Target, a WXG100 family type VII secretion target from unclassified Anaerolineae: MEPEERFPITIEREIHPEGAQGDAAAFRAAANHFRGMADSLRGELGRLDQKWEGQARDRFFETVSALPNKMDSFAETLESMATSIEHKKVTIKKTIWVTRDQIYR

Starting design, a 75-residue minibinder: HKPSDEELEEYAREIAKKIMVSAVKSTKELVDNLNLSDEEKKEAKQSIKDFIKDVAEGPDEKAKEIAKELIKLLQ

Computed backbone of the complex, before any changes:
Amino acid sequence: MEPEERFPITIEREIHPEGAQGDAAAFRAAANHFRGMADSLRGELGRLDQKWEGQARDRFFETVSALPNKMDSFAETLESMATSIEHKKVTIKKTIWVTRDQIYR
Amino acid sequence: HKPSDEELEEYAREIAKKIMVSAVKSTKELVDNLNLSDEEKKEAKQSIKDFIKDVAEGPDEKAKEIAKELIKLLQ
Repeated sequence: MEPEERFPITIEREIHPEGAQGDAAAFRAAANHFRGMADSLRGELGRLDQKWEGQARDRFFETVSALPNKMDSFAETLESMATSIEHKKVTIKKTIWVTRDQIYR
Repeated sequence: HKPSDEELEEYAREIAKKIMVSAVKSTKELVDNLNLSDEEKKEAKQSIKDFIKDVAEGPDEKAKEIAKELIKLLQ
């Protein structure tokens, strides 16, 4: 009678990449920084607006006010990347050695 | 002595440029310092480029000049 045999089997499992939460937090911090800078720009334009009148001022502010909004939209993109990084999973293959009893249990 | 409309426009654009340069530079440095995969770094840098492209495609002709400055930060 031969000794009990062990057999290699390959299993697949999904793991969460190490450091993903830290990377996601950094992207959210960058998003908040971008929003802060958009608000700073709105503040600077608001101060200028108090001293400037006329149709040239109105036309200029209509076009330039889109810049802080574009910065806010990019901040939303950074948050979407943070969410993607935070929920990312990768599949790895692992070989384990089992006996017949372990297979049938 | 009151500034002209052109002087006020230039002042406002310089402020916008300084703020946007600071924001893009800080974001690029953050991406470069993170321990991301090469693919994740590529995606993040592409997103910054897409933002700069969006700025350049606005109706303000001078915004294109700001976008040119921002692109230099990525090179």

The site was a long, mostly helical surface. Target F27, F34, M37, L41, F60, L67, M71, F74 and M81 formed its hydrophobic stretch, along with W52 in a loop, and its charged residues included D23, E44, K51, K70 and K88. The binder laid its first two helices along this surface. All structures and binding effects here were computed, so however plausible they sound, none was measured. Each mutant was compared with the parent sequence, meaning the best design up to that point. Below, residues belong to the binder unless I mark them as the target's.

Together, D5->F, S26->L and L36->V greatly reduced predicted affinity. In helix 1, D5 had hydrogen-bonded to target W52 and rested against target A56, while S26 had only grazed target H33. L36, in the following loop, had covered target D23 and F27. The mutant could not be placed reliably on the target, so I can't say which mutation did the damage. The parent was kept.

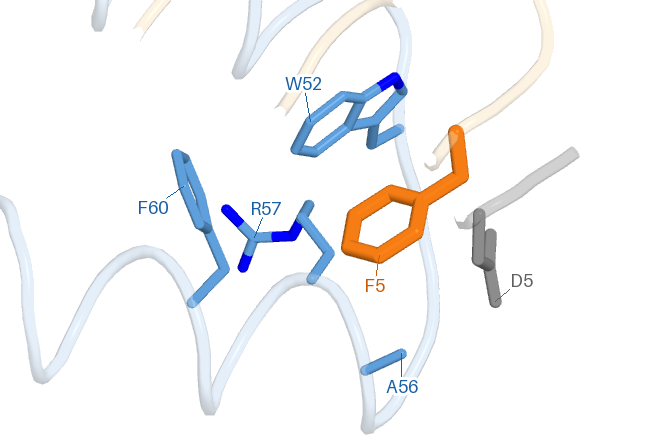
D5->F beside target W52, A56, R57 and F60, with the old side chain in gray, the new one in orange and target residues in blue. These views use one predicted model apiece and draw its polar contacts as dashes; a bond that most other predictions lack is treated as absent in the text.

I'd call D54->R a loser for predicted binding. In helix 2, D54 had met target K70 through a salt bridge, side-chain packing and a backbone hydrogen bond. Arginine kept only the hydrogen bond, and packing against target S40, L41 and T63 loosened elsewhere. Losing the close pairing with the lysine, which another positive side chain cannot supply, was the likely cost. D54 stayed.

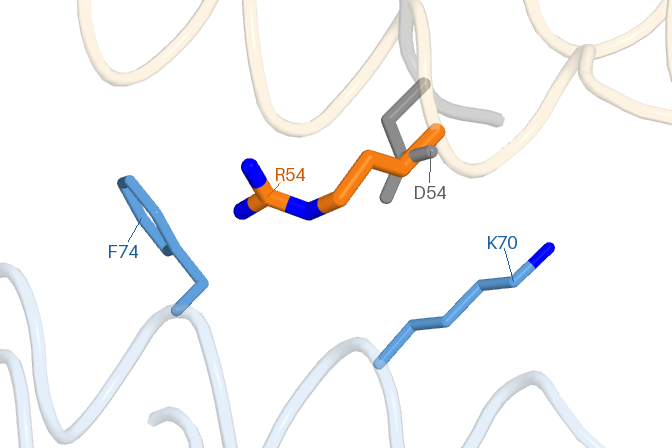
D54->R with target K70 and F74.

For I19->F, L36->I and D54->E, the predicted change in binding was a large decrease. I19 in helix 1 had fitted against target M37, S40 and L41, and the bulkier phenylalanine let go of that leucine. The beta-branched I36 lost target F27 and scarcely reached target D23, while E54 still touched target K70 but made no salt bridge. With each position giving something up, the blame could not be assigned, and the set was dropped.

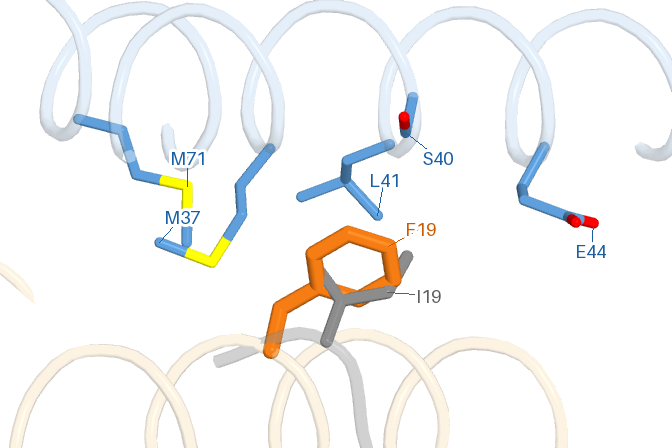
I19->F among target M37, S40, L41, E44 and M71.

The S26->K mutation left modelled affinity about where it was. The helix 1 serine had hardly reached target H33, whereas the longer lysine lay against it. An extra contact with this polar residue apparently added little, and the mutation was not carried forward.

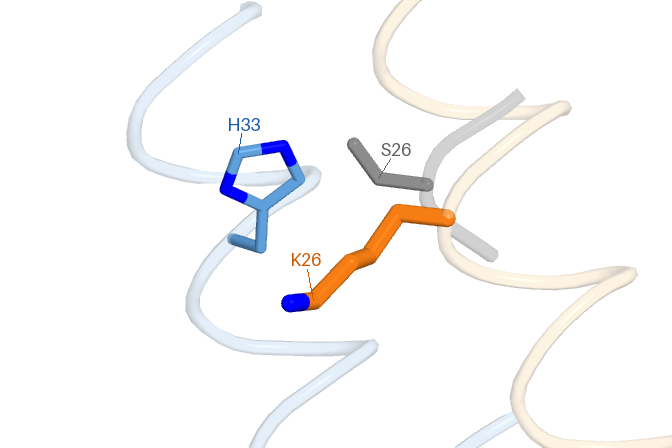
S26->K next to target H33.

With D54->E alone, predicted binding was weaker than the parent's. Glutamate preserved the charge and the backbone hydrogen bond to target K70, yet lost both the salt bridge and the packing there. V55 also came away from target L67. Taken with the arginine result, this suggested that side-chain length mattered, since one extra methylene can put a carboxylate out of position. Aspartate was retained.

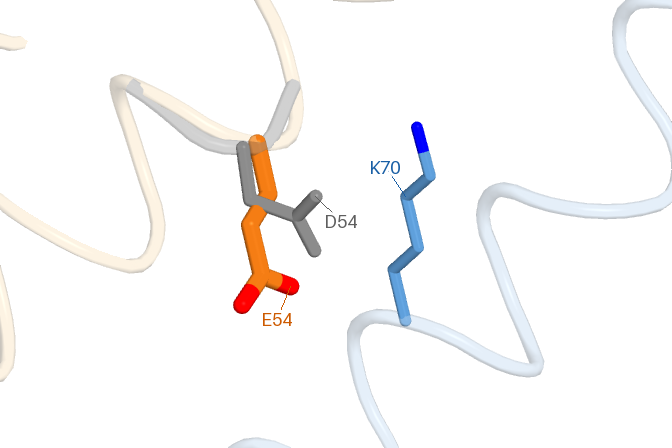
D54->E next to target K70.

Binding with L30->Y, L36->H and F51->M worsened sharply in the prediction. F51 in helix 2 had sat among target F34, K70, M71 and F74. Methionine reached target L67 but lost both aromatic partners. Y30 moved from target A26 to target A30, and H36 gained a hydrogen bond to target D23 and contact with target I85 while giving up target F27. I suspect new polar contacts could not repay the lost packing on aromatic rings, though no mutation was isolated. None was kept.

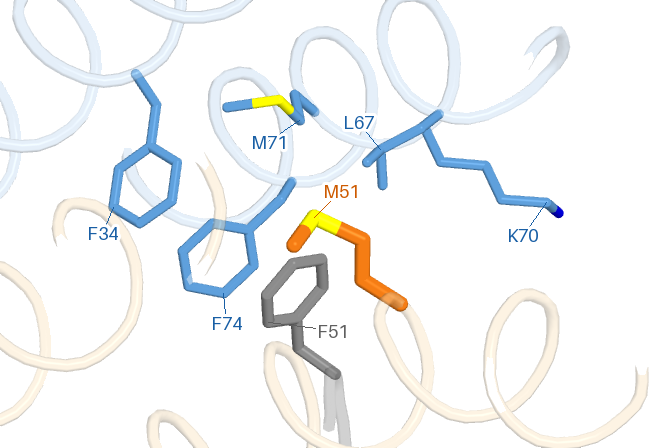
F51->M among target F34, L67, K70, M71 and F74.

The combination of A12->K, I48->M and F51->S cut predicted affinity severely and was discarded. In the parent, A12 of helix 1 had faced target F60, and both I48 and F51 had touched target F74. No dependable bound arrangement emerged for the mutant. Putting a long, charged side chain by a hydrophobic patch and removing the ring at 51 were both plausible causes, but that is inference from chemistry alone.

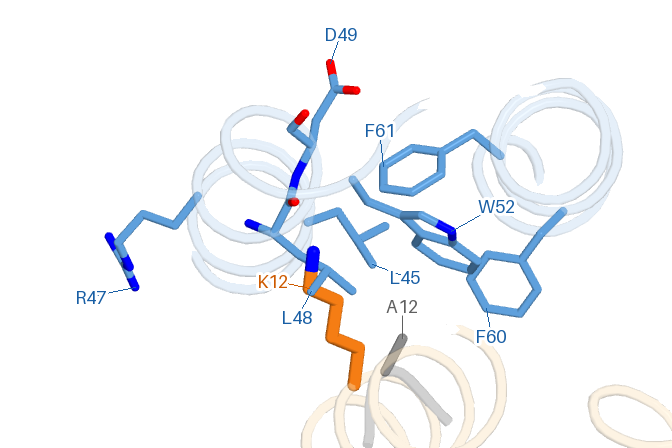
A12->K, overlaid on the parent's pose, with nearby target residues including L45, L48, W52 and F60.

I'd rate L8->Y, F51->N and P59->E a heavy loss for predicted binding. L8 in helix 1 had leaned on target W52, and P59, in the loop after helix 2, on target T63. The mutant's placement was too uncertain to read new contacts from, and the parent stood. Every mutant lacking F51 had fared badly, which pointed to that ring's importance, although other mutations always came along.

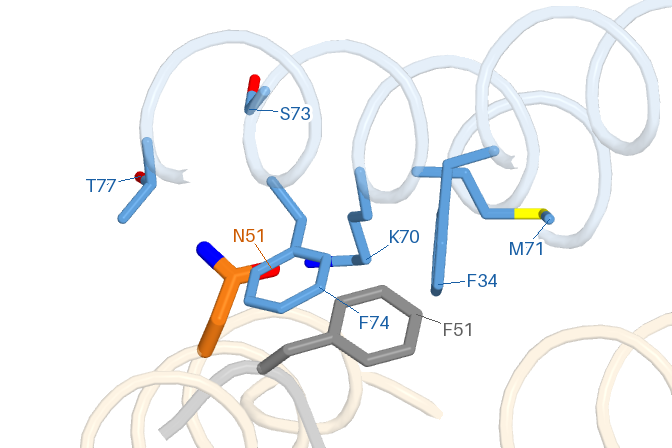
F51->N, overlaid on the parent's pose, with nearby target residues including F34, K70, M71 and F74.

For Y11->E, the computed change in binding was an increase. The helix 1 tyrosine had only brushed target L48. Glutamate settled against it, and nearby L8 picked up target K51. Glutamate's methylenes can lie on a leucine while its carboxylate stays exposed, and the negative charge may have suited the neighbouring target lysine, though no salt bridge appeared in this model. This mutant became the parent sequence.

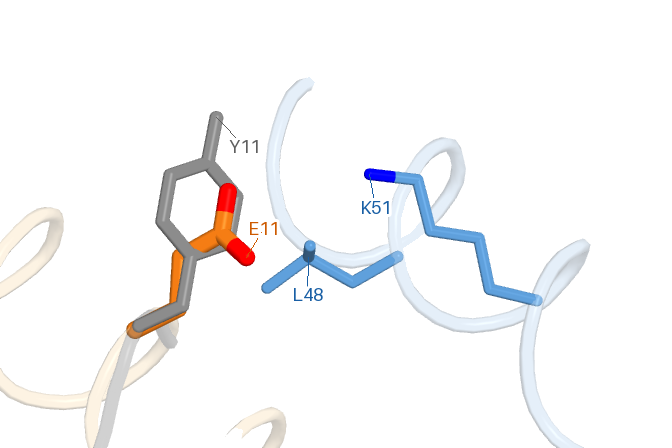
Y11->E with target L48 and K51.

The mutations A12->G, T27->V and A63->F boosted predicted affinity. In helix 1, T27 had contacted only target L78. Valine, similar in shape but with a methyl replacing the hydroxyl, reached target F34 and F74 too. In helix 3, A63 had made no lasting contact, whereas F63 lay across target T63 and L67. G12 merely skimmed target L45, L48 and F60, where alanine had rested on the phenylalanine.

Elsewhere, E11 formed a salt bridge with target K51 as L8 left it, and L30 gained target F27. Broader hydrophobic coverage seemed the likeliest explanation, but no single mutation could take the credit. All three entered the parent sequence.

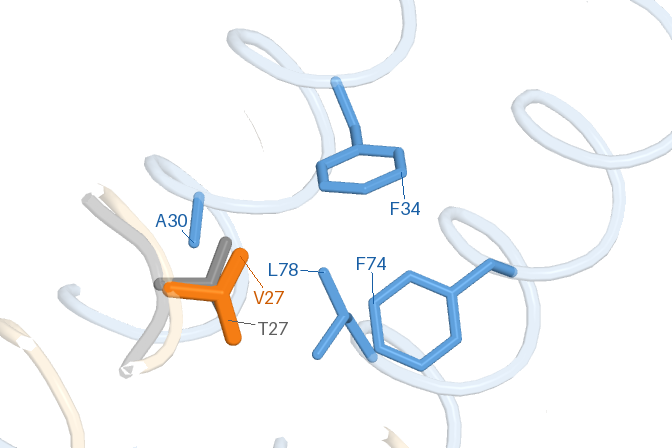
T27->V among target A30, F34, F74 and L78.

In the mutant carrying D5->E, I48->G and F63->A, expected binding was on par with the new parent's. E5 traded the hydrogen bond to target W52 for a salt bridge with target R59. Position 48, by now only marginally in touch with target F74, stayed that way, and A63 gave up the helix 3 contacts. The binder also shifted, bringing P3 onto target W52 and I15 onto target L41 while E9 and E11 lost packing. Those gains may have offset the losses, so this did not show that F63 was dispensable. The parent was unchanged.

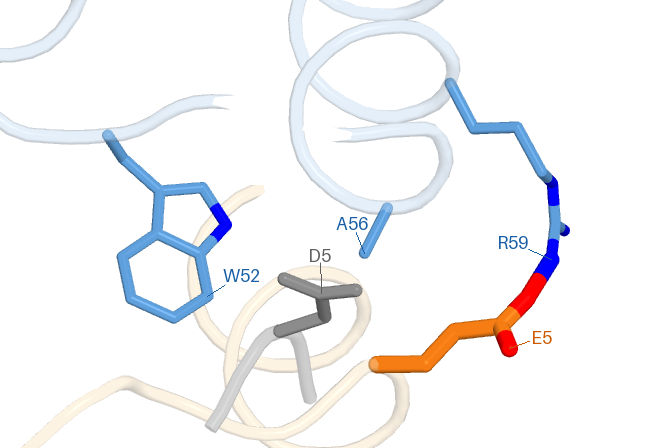
D5->E with target W52, A56 and R59.

Predicted binding with S47->A held. The helix 2 serine had rested on target M81, while alanine made only glancing contact with target F74, T77 and M81. P59 gained target A66. The hydroxyl seemed to contribute little, but removing it brought no advantage, so S47 remained.

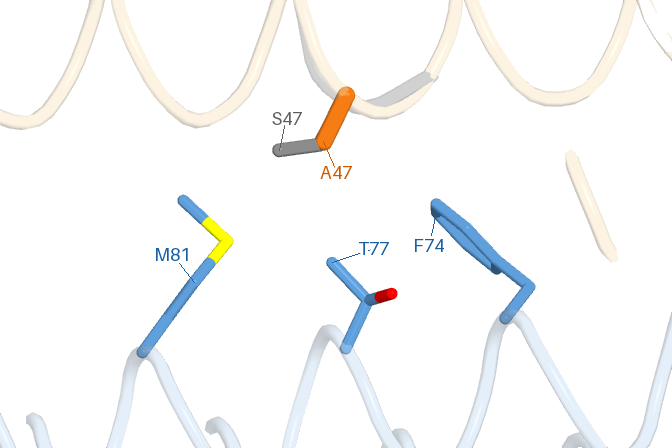
S47->A with target F74, T77 and M81.

The S22->E mutation was neutral for predicted affinity. Glutamate extended from helix 1 to lie against target M37, which serine had scarcely reached. As with lysine at 26, a longer charged side chain added contact without an evident benefit, and it was not adopted.

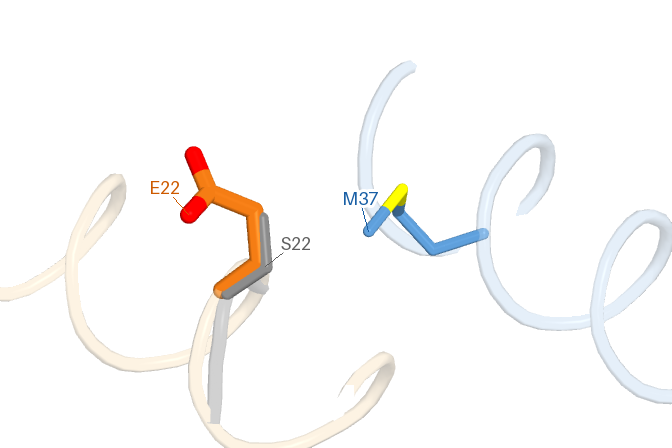
S22->E next to target M37.

I'd count M20->A, S22->E and L30->I as a loss for modelled binding. M20 had stretched from helix 1 to target L67 and M71, and alanine left just a faint touch on the leucine. E22 only grazed target M37 this time, I30 exchanged target F27 for target A30, and F63 slipped off target T63. Since S22->E alone had been neutral, I suspected the space left by methionine, though M20->A was not tested by itself. The set was rejected.

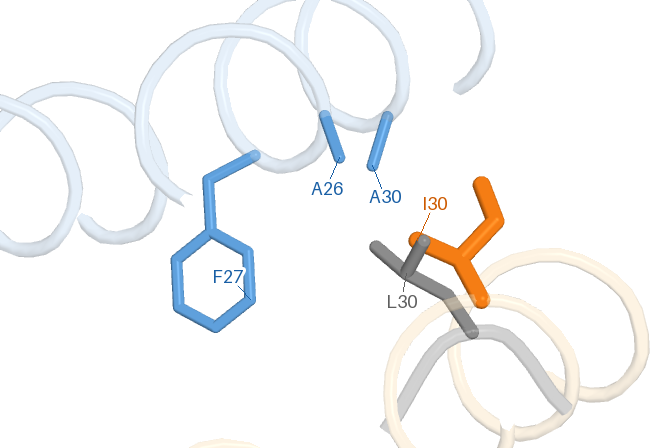
L30->I with target A26, F27 and A30.

For E9->F, the predicted change in binding was a decrease. Both side chains lay against target W52 and F60 from helix 1, and the mutant even gained contacts elsewhere, including a salt bridge from K2 to target E53. An aromatic ring beside two others looked reasonable, and the contacts did not explain the result. E9 was kept.

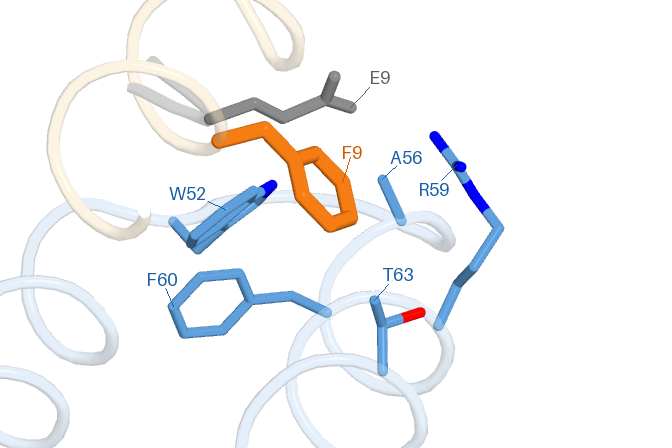
E9->F with target W52, A56, R59, F60 and T63.

The mutations L30->I, E40->K and A44->V left computed affinity essentially intact. I30 again swapped target F27 for target A30. In helix 2, K40 lost the glutamate's salt bridge to target K88 but lay against target I85, and V44 touched target F27 as alanine had. That salt bridge therefore looked replaceable in this setting, and the tolerance of I30 added to my suspicion of M20->A. Nothing was carried forward.

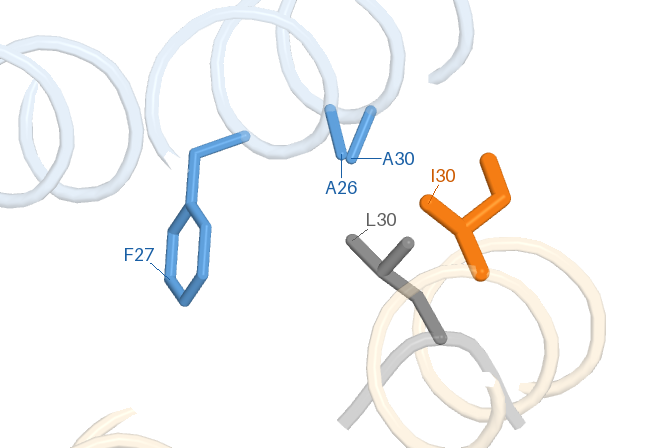
L30->I beside target A26, F27 and A30.

With E40->K, A44->V and G58->N, predicted binding was level with the parent's. K40 replaced the salt bridge with packing on target F27 and I85, and V44 stayed on target F27. In the loop, where glycine had no stable partner, N58 touched target T63 and hydrogen-bonded to its backbone. S22 and S26 also engaged target H33, but A16, M20 and V27 lost target L41, M71 and L78, respectively. The gains and losses may have cancelled, and the parent was retained.

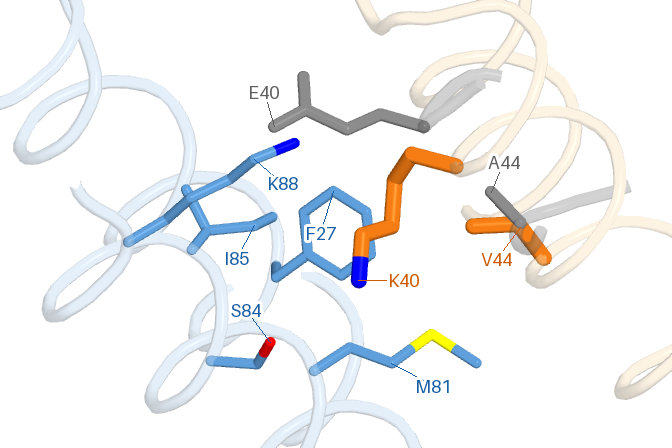
E40->K and A44->V with target F27, M81, S84, I85 and K88.

The best design overall carried Y11->E, A12->G, T27->V and A63->F. It was predicted to bind far better than the starting design, and its interface was modelled with confidence.

Final sequence: HKPSDEELEEEGREIAKKIMVSAVKSVKELVDNLNLSDEEKKEAKQSIKDFIKDVAEGPDEKFKEIAKELIKLLQ

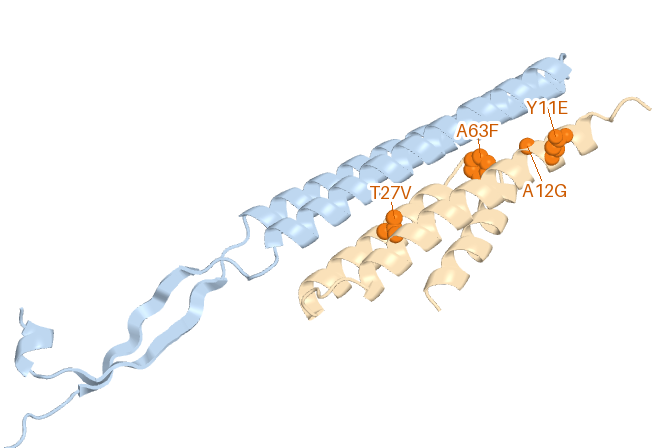
The whole final complex, with the target in pale blue, the binder in pale orange and side chains that differ from the start as orange spheres.

For this target, the predictions favored continuous hydrophobic cover along its helices. Aliphatic or methionine side chains at I19, M20, A23 and V27, together with the aromatic F51, covered target F34, M37, L41, L67, M71, F74 and L78. Leucines at 30, 34 and 36 gathered around target F27, and F63 extended the surface to target T63, although a shifted mutant managed without it. Among the charged positions, the predictions favored aspartate specifically at 54 for target K70, glutamate at 11 beside target L48 and K51, and glutamate over phenylalanine at 9. Position 12 stayed small in the favored designs.

The clearest things to avoid were D54->R, D54->E and E9->F, each of which lowered predicted binding alone. Replacing F51 or L36, shortening M20, enlarging I19 and putting lysine at 12 also looked risky, though that evidence came only from combined mutations. Positions 22, 26, 40, 44, 47 and 58 each tolerated a change, but new contacts there did not translate into better predicted binding.